# SOUL heme-binding protein: a design review of a two-helix minibinder

Target, SOUL heme-binding protein: MFFRLNFFLIILFTHSQVMAYEEPSFNIVYQTEVYEIRHYFDRIAVQANYTNQNSSFRNLFNYISGANIDTKKIKMTTPVTQSKENSEMVMQFFLPSKFTKKTAPVPTDPRVKLITIEEGYFAVIQYSGRLTDKNFNKHKKILKKNLNEDKIEIIGPAIKAIYNGPFTLPIFRRNEAMYRVDWKKL

Starting binder, 65 residues: NDSDDDKFELEIIAGYMLNPIQHAPGPLRKPLKKIMKKELKKKAKEIKKEREEEEEEEEEEEEEE

Everything said here about structure and binding comes from computational prediction, and none of it has been measured.

## Binder helix 1 against N54 and F57

E11Q replaced one residue on helix 1 of the binder. The mutant is predicted to be helpful, and it became the current lead. E11 had packed against the target's N54 and F57. Q11 stayed on both and added hydrogen bonds from its side chain to the side chain and backbone of N54. A neutral amide probably suits this polar, uncharged asparagine better than a carboxylate does.

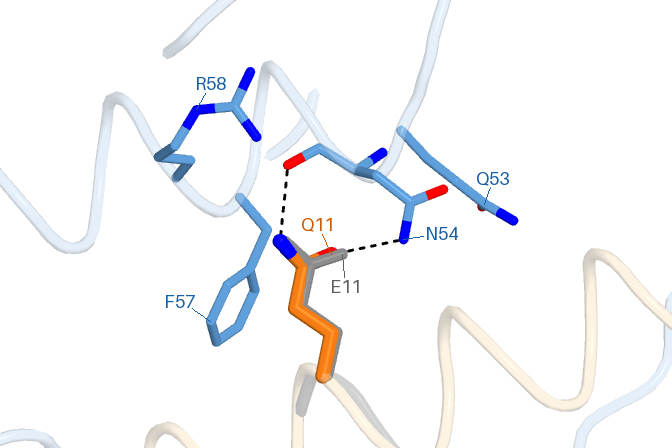
Close-up of E11Q with target residues Q53, N54, F57 and R58; the old side chain is gray, the new one orange and the target's residues blue. Throughout, dashed lines are the polar contacts of just the one model drawn; the text goes by what most predictions agree on, which may be fewer bonds.

The next mutant combined E9I + Q11M + Y16L + K43D. It is expected to be a much weaker binder, so the E11Q design stayed in the lead. The model no longer placed this binder with any confidence, which leaves no new contacts to read. In the lead, E9 packed on target L131 and formed a salt bridge with R173, while Q11 held N54. Y16 lay against a broad patch from Y21 and M76 to P166, with side-chain hydrogen bonds to T78 and the backbone of T77. K43 had only slight contact with the target. Leucine cannot make the tyrosine's hydrogen bonds, which may have contributed, but four changes came together and none can be singled out.

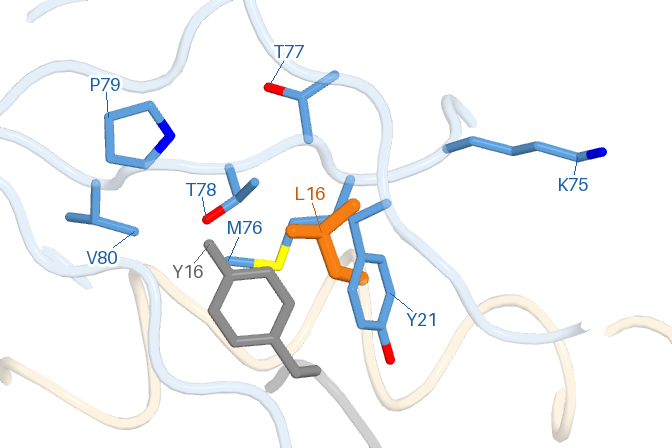
Close-up of Y16L, laid onto the earlier design's pose, with target residues Y21, K75, M76, T77, T78, P79 and V80.

## The arginines R130 and R173

L18M + P20E + Q22W + E50R touched both helices. The mutant is predicted to be harmless, neither clearly better nor worse, and the lead did not change. M18 still packed on target F61. E20 gained a hydrogen bond to Y21 and a salt bridge with K75, whereas W22 gave up F61 and the hydrogen bond to S65 for packing on K73. On helix 2, E50 had paired with R173; R50 instead put like charge near it. The binder's E46 picked up a salt bridge with R173 as E9 lost its own, and Y16 lost two hydrogen bonds. These gains and losses may roughly have cancelled.

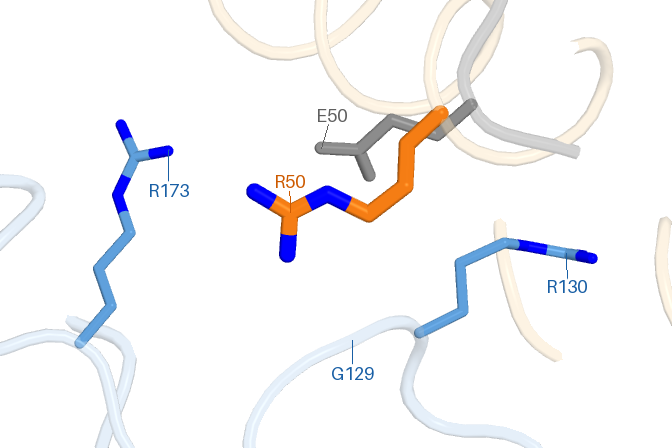
Close-up of E50R with target residues G129, R130 and R173.

E54D shortened an acidic side chain on helix 2. This mutant, too, is predicted to be harmless, and it was not carried forward. E54 had formed a salt bridge with target R130, and D54 formed one as well. The unchanged negative charge is the likely reason so little happened. The only listed loss was elsewhere, where Y16 no longer packed on G165.

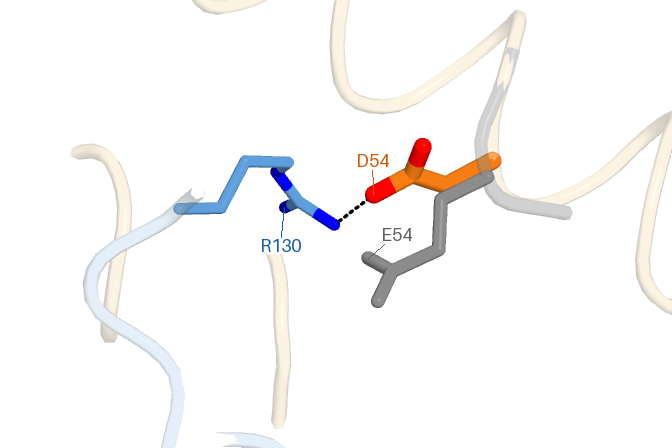
Close-up of E54D with target residue R130.

Q11D + Q22S + E50R + E54Y changed two residues on each helix. The mutant is expected to be a much weaker binder, and the lead stood. No trustworthy placement came out of the model. Before the change, Q11 bonded to N54, Q22 packed on F61 and bonded to S65, and E50 and E54 paired with R173 and R130 respectively. Removing both of those acids probably cost favorable charge pairing. E50R had already appeared in a harmless mutant, however, so it need not be damaging in every setting, and the blame cannot be divided among the four.

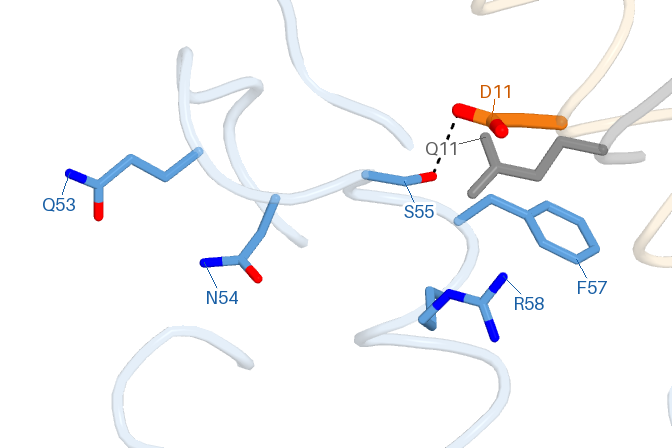
Close-up of Q11D with target residues Q53, N54, S55, F57 and R58.

## The F57 and F61 surface

L18M was then tested by itself on helix 1. Alone, the replacement is predicted to be harmful, though not drastically, and it was dropped. L18 had packed on target F61, while M18 made only marginal contact with it. Weaker hydrophobic packing is a plausible reason, although the same replacement had been tolerated in company with three others.

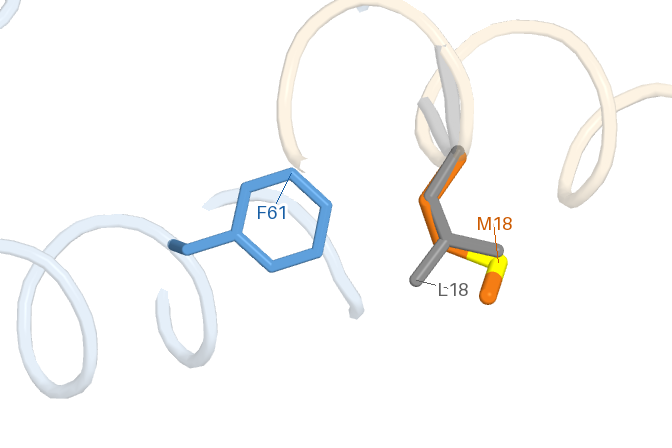
Close-up of L18M with target residue F61.

I12K put a charged side chain into the middle of helix 1's contact face. It is expected to make a much weaker binder, so the current lead remained. I12 had packed on the target's F57 and I162; with lysine there, the model found no reliable placement for the binder. A positive charge is probably a poor partner for these two hydrophobic residues.

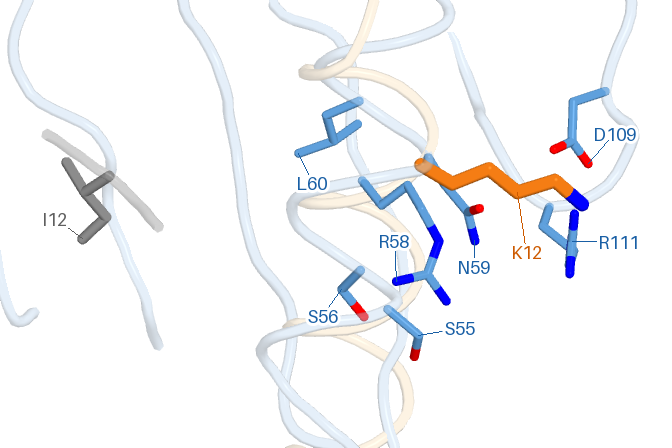
Close-up of I12K, laid onto the earlier design's pose, with target residues S55, S56, R58, N59, L60, D109 and R111.

## Helix 2 and the P166–T168 loop

P20D + L28K + M36F + K43Q combined one change on helix 1 with three on helix 2. The mutant is predicted to be helpful, and all four replacements entered the current lead. D20 made a hydrogen bond to target Y21, which P20 had only grazed. F36 packed on P166 and F167, where M36 had no steady contact, and the side chain of Q43 bonded to the backbone of T168. Residue 28 had no steady target contact before or after. The binder's I35 and E39 also came to rest on F167, while Y16 lost hydrogen bonds to Y21 and T78. Fuller hydrophobic contact with the loop may explain the gain, but the four effects were not separated.

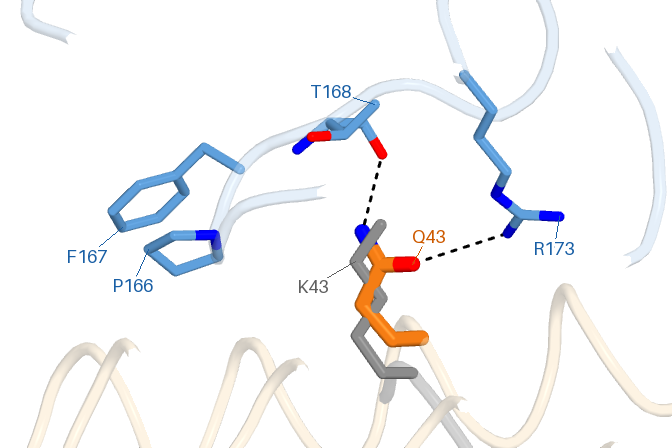
Close-up of K43Q with target residues P166, F167, T168 and R173.

## Helix 1 beside the K73–M76 loop

N19A trimmed a side chain on helix 1 down to a methyl group. The mutant is predicted to be harmful, to a moderate degree, and N19 stayed in the lead. The N19 side chain had made hydrogen bonds to the backbone of target I74 and M76 while packing on F61, K75 and M76. A19 retained only the packing on M76. Alanine's side chain cannot hydrogen bond, which is the likeliest reason for the loss.

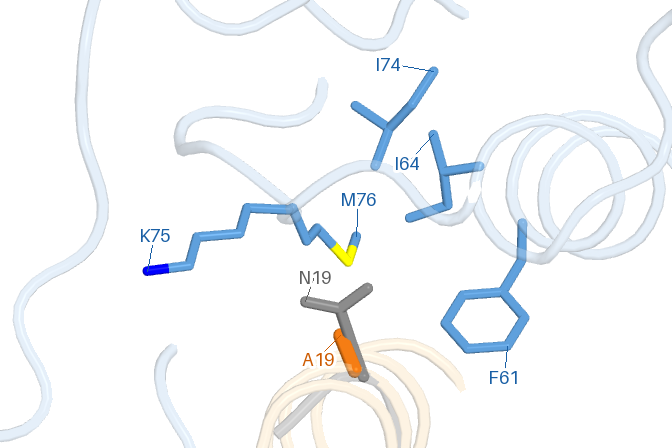
Close-up of N19A with target residues F61, I64, I74, K75 and M76.

Q22M altered a neighboring position. The replacement is predicted to be harmless, and it was not adopted at this point. Q22 had a hydrogen bond to target S65; M22 gave that up and packed on S65 and K73. New packing may have made up for the lost bond, even though N19 also lost its contact with F61.

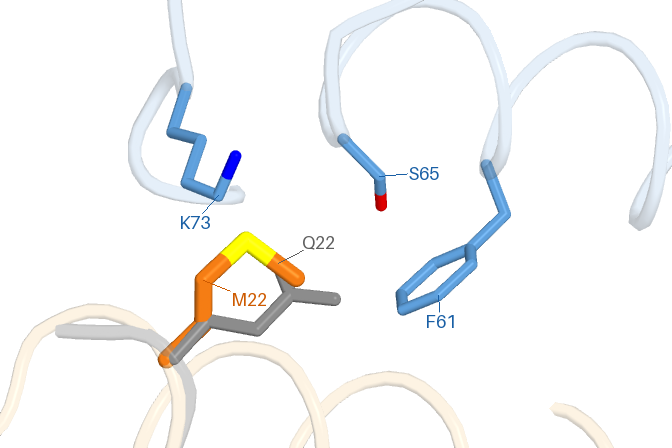
Close-up of Q22M with target residues F61, S65 and K73.

## L131, F61 and P170 together

E9A + L18M + Q22M + E46D brought two familiar replacements together with two new ones. The mutant is predicted to be helpful, and all four were carried forward into the current lead. A9 still packed on target L131 but lost E9's salt bridge with R173 and its hydrogen bond to the backbone of L131. M18 packed on F61 this time, M22 packed on S65 and K73, and D46 stayed against P170 as E46 had. Elsewhere, I13 and Y16 gained packing on G165, and the E39 side chain bonded to the backbone of F167. The contacts don't fully explain the improvement. L18M had been harmful alone and Q22M harmless, while E9A and E46D were never tested separately.

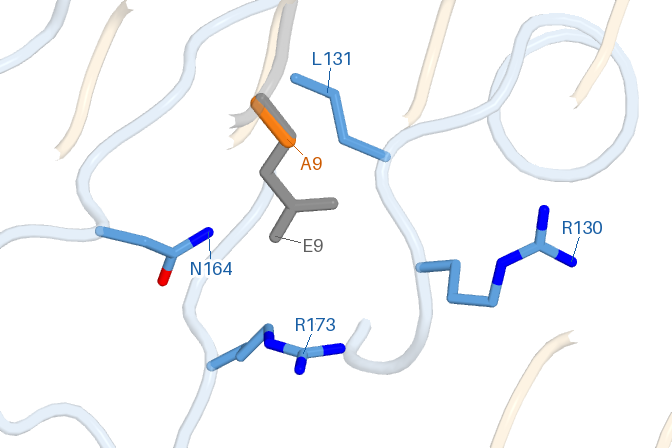
Close-up of E9A with target residues R130, L131, N164 and R173.

## The tight spot at binder G15

G15Y + M18L + E39V + D46V changed two residues on each helix. The mutant is expected to be a much weaker binder, and the lead was unchanged. The model could not settle on a placement. G15 had lain close to target F57, F61 and M76 with little contact, so a bulky tyrosine may have crowded the helix there. Valine at 39 also cannot make E39's side-chain bond to F167. M18L merely restored the starting residue, but the set as a whole does not show which change did the damage.

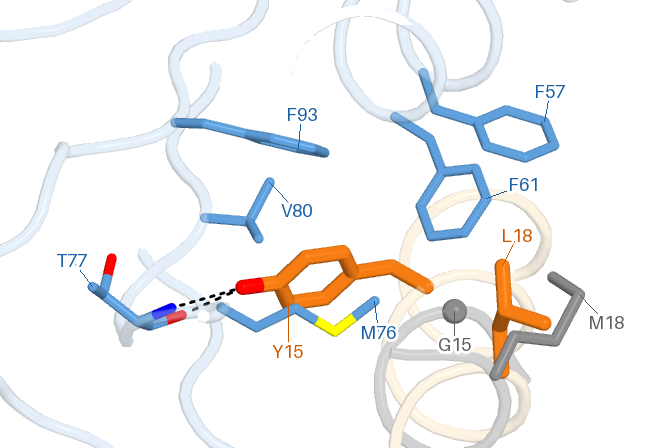
Close-up of G15Y and M18L with target residues F57, F61, M76, T77, V80 and F93.

## From F8 to the R130 edge

F8H + N19L + E50Y + R51Q reached from one end of the interface to the other. This mutant is expected to be a much weaker binder, and it was set aside. Again the predicted placement fell apart. F8 had packed on target Q53, F57, Q82, M91 and L131; N19 had bonded to the backbone of I74 and M76; E50 had paired with R173; and R51 had packed on R130 despite their like charges. Leucine cannot replace the asparagine's hydrogen bonds, which is one likely contribution among four inseparable changes.

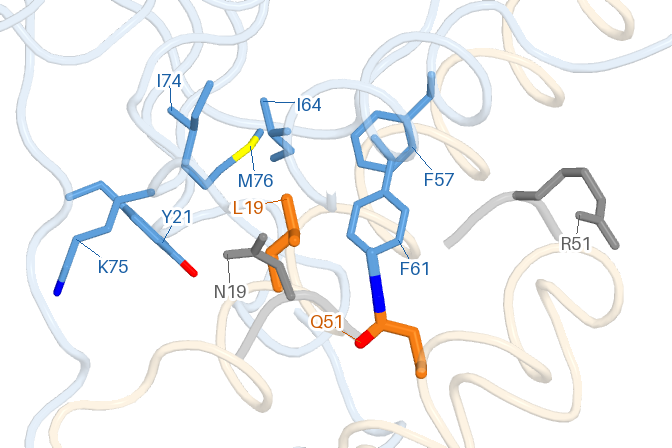
Close-up of N19L and R51Q with target residues Y21, F57, F61, I64, I74, K75 and M76.

D2S + Q11M + M22Q + K28L made three changes on helix 1 and one on helix 2. The mutant is predicted to be harmless, and the lead was retained. S2 replaced D2's salt bridge to target R130 with a hydrogen bond. M11 lost the hydrogen bonds to N54 but still packed on N54 and F57. Q22 recovered the bond to S65, and residue 28 again had no steady contact. Preserved packing at position 11 may have softened the loss of polar contacts.

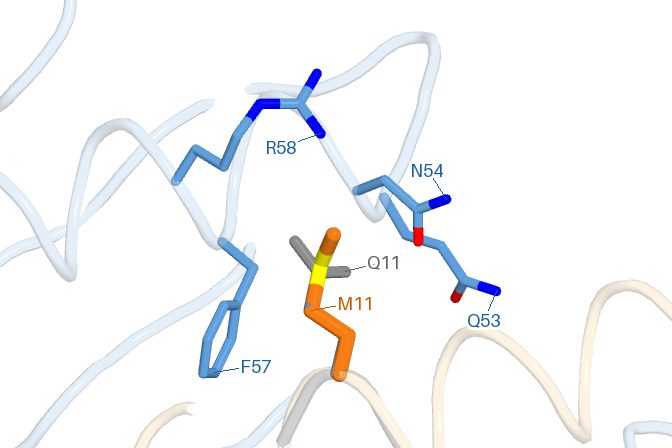
Close-up of Q11M with target residues Q53, N54, F57 and R58.

F8T + I12V + G15M + R51E reworked much of the contact face of helix 1 and one residue of helix 2. It is expected to be a much weaker binder, so nothing was carried forward. T8 gained a hydrogen bond to target Q53 but lost the packing on Q82, M91 and L131. V12 still touched F57 and I162, M15 added contacts with F57, F61, M76 and F93, and E51 still packed on R130. D2 lost its salt bridge with R130, and Q11 let go of the backbone of N54. The small, polar threonine is probably a poor substitute for phenylalanine, though the other changes may share the cost.

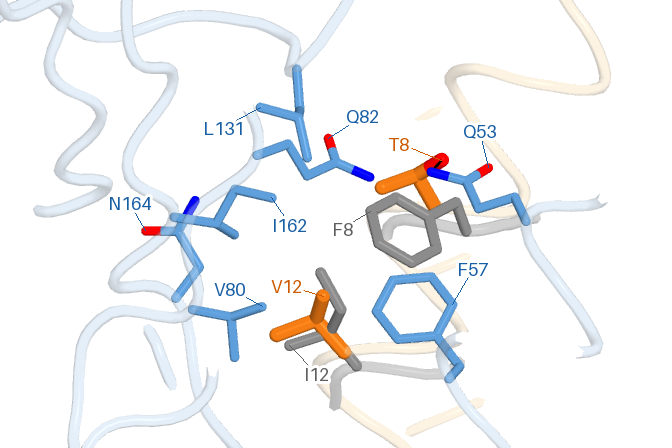
Close-up of F8T and I12V with target residues Q53, F57, V80, Q82, L131, I162 and N164.

## Y16 and F36 around P166

Y16F + L32H + F36V + R51F paired two aromatic positions with two others on helix 2. The mutant is expected to be a much weaker binder, and the lead held. F16 still packed on target Y21, M76, T77, G165 and P166, but without the hydroxyl it lost the hydrogen bond to the backbone of T77. V36 lost contact with P166 and F167, perhaps because valine is smaller. F51 still packed on R130, and residue 32 touched nothing steadily in either form. The loss of D2's salt bridge with R130 adds to the list, and the causes cannot be separated.

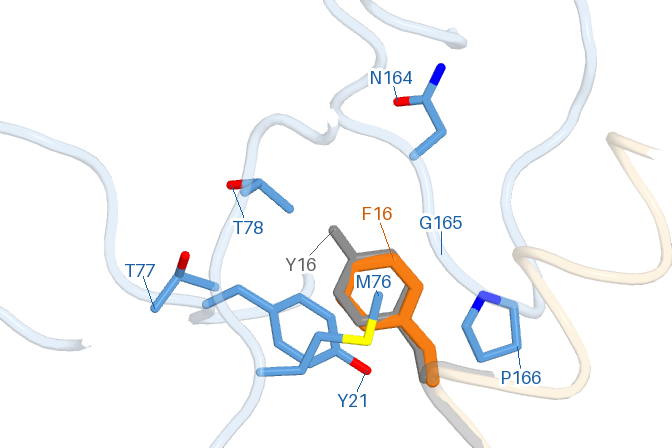
Close-up of Y16F with target residues Y21, M76, T77, T78, N164, G165 and P166.

## N19 and the target backbone

N19I was a single replacement on helix 1. It is expected to make a much weaker binder, and N19 remained. The asparagine had bonded to the backbone of target I74 and M76 and packed on F61, K75 and M76; with isoleucine, the model lost its grip on the binding arrangement. A hydrophobic side chain that cannot form those bonds is probably unsuited to this spot.

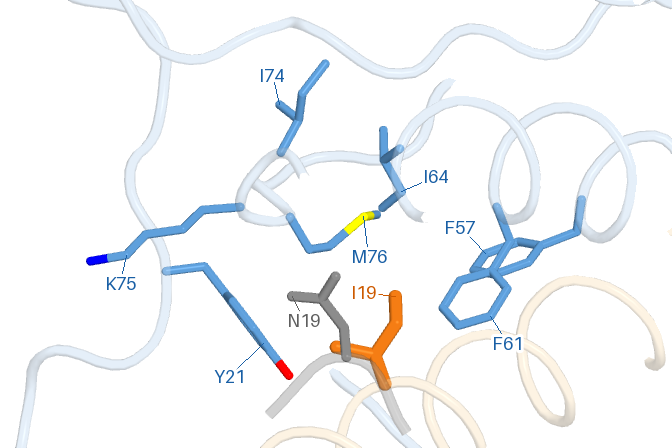
Close-up of N19I with target residues Y21, F57, F61, I64, I74, K75 and M76.

## The whole interface

The best design overall was the mutant that added E9A + L18M + Q22M + E46D to the earlier E11Q and P20D + L28K + M36F + K43Q. It is expected to be a much stronger binder than the starting design.

Final binder: NDSDDDKFALQIIAGYMMNDIMHAPGPKRKPLKKIFKKELKKQAKDIKKEREEEEEEEEEEEEEE

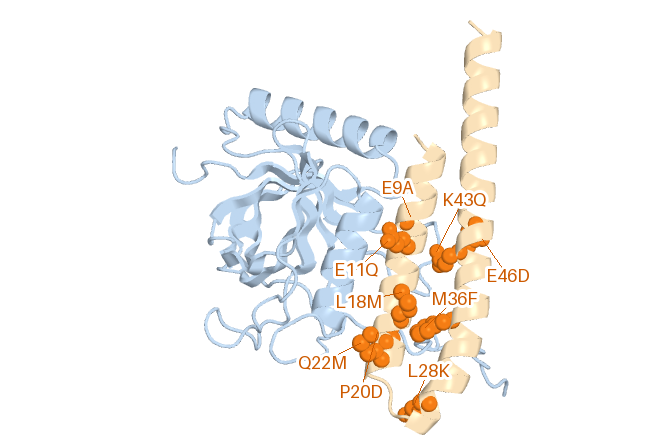
The whole final complex, with the target in pale blue, the binder in pale orange and the side chains that differ from the start as orange spheres.

## What this target wants from a binder

The predictions favor a helix 1 with a hydrophobic core and a few well-placed polar groups. The clearest evidence is at N19, where alanine was harmful and isoleucine much more so: this position wants a side chain that can hydrogen bond to the backbone of target I74 and M76. Position 12 wants a hydrophobic residue against F57 and I162, and lysine should be avoided.

Other lessons are less certain because changes came together. Large aromatics look favorable at F8, against Q82, M91 and L131, and at Y16, where the hydroxyl also reaches the T77 backbone. Glycine seems the safer choice at 15. Position 11 favored glutamine over glutamate, although methionine was tolerated in a mixed mutant. Leucine or methionine can serve at 18, depending on the surroundings, and position 22 accepts glutamine or methionine.

On helix 2, F36 and Q43 appear to suit the P166–T168 loop. Acids at 50 and 54 match target R173 and R130; aspartate serves as well as glutamate at 54, but removing both acids at once is a risk. E50R was tolerated in one combination, so that charge pairing looks useful rather than indispensable.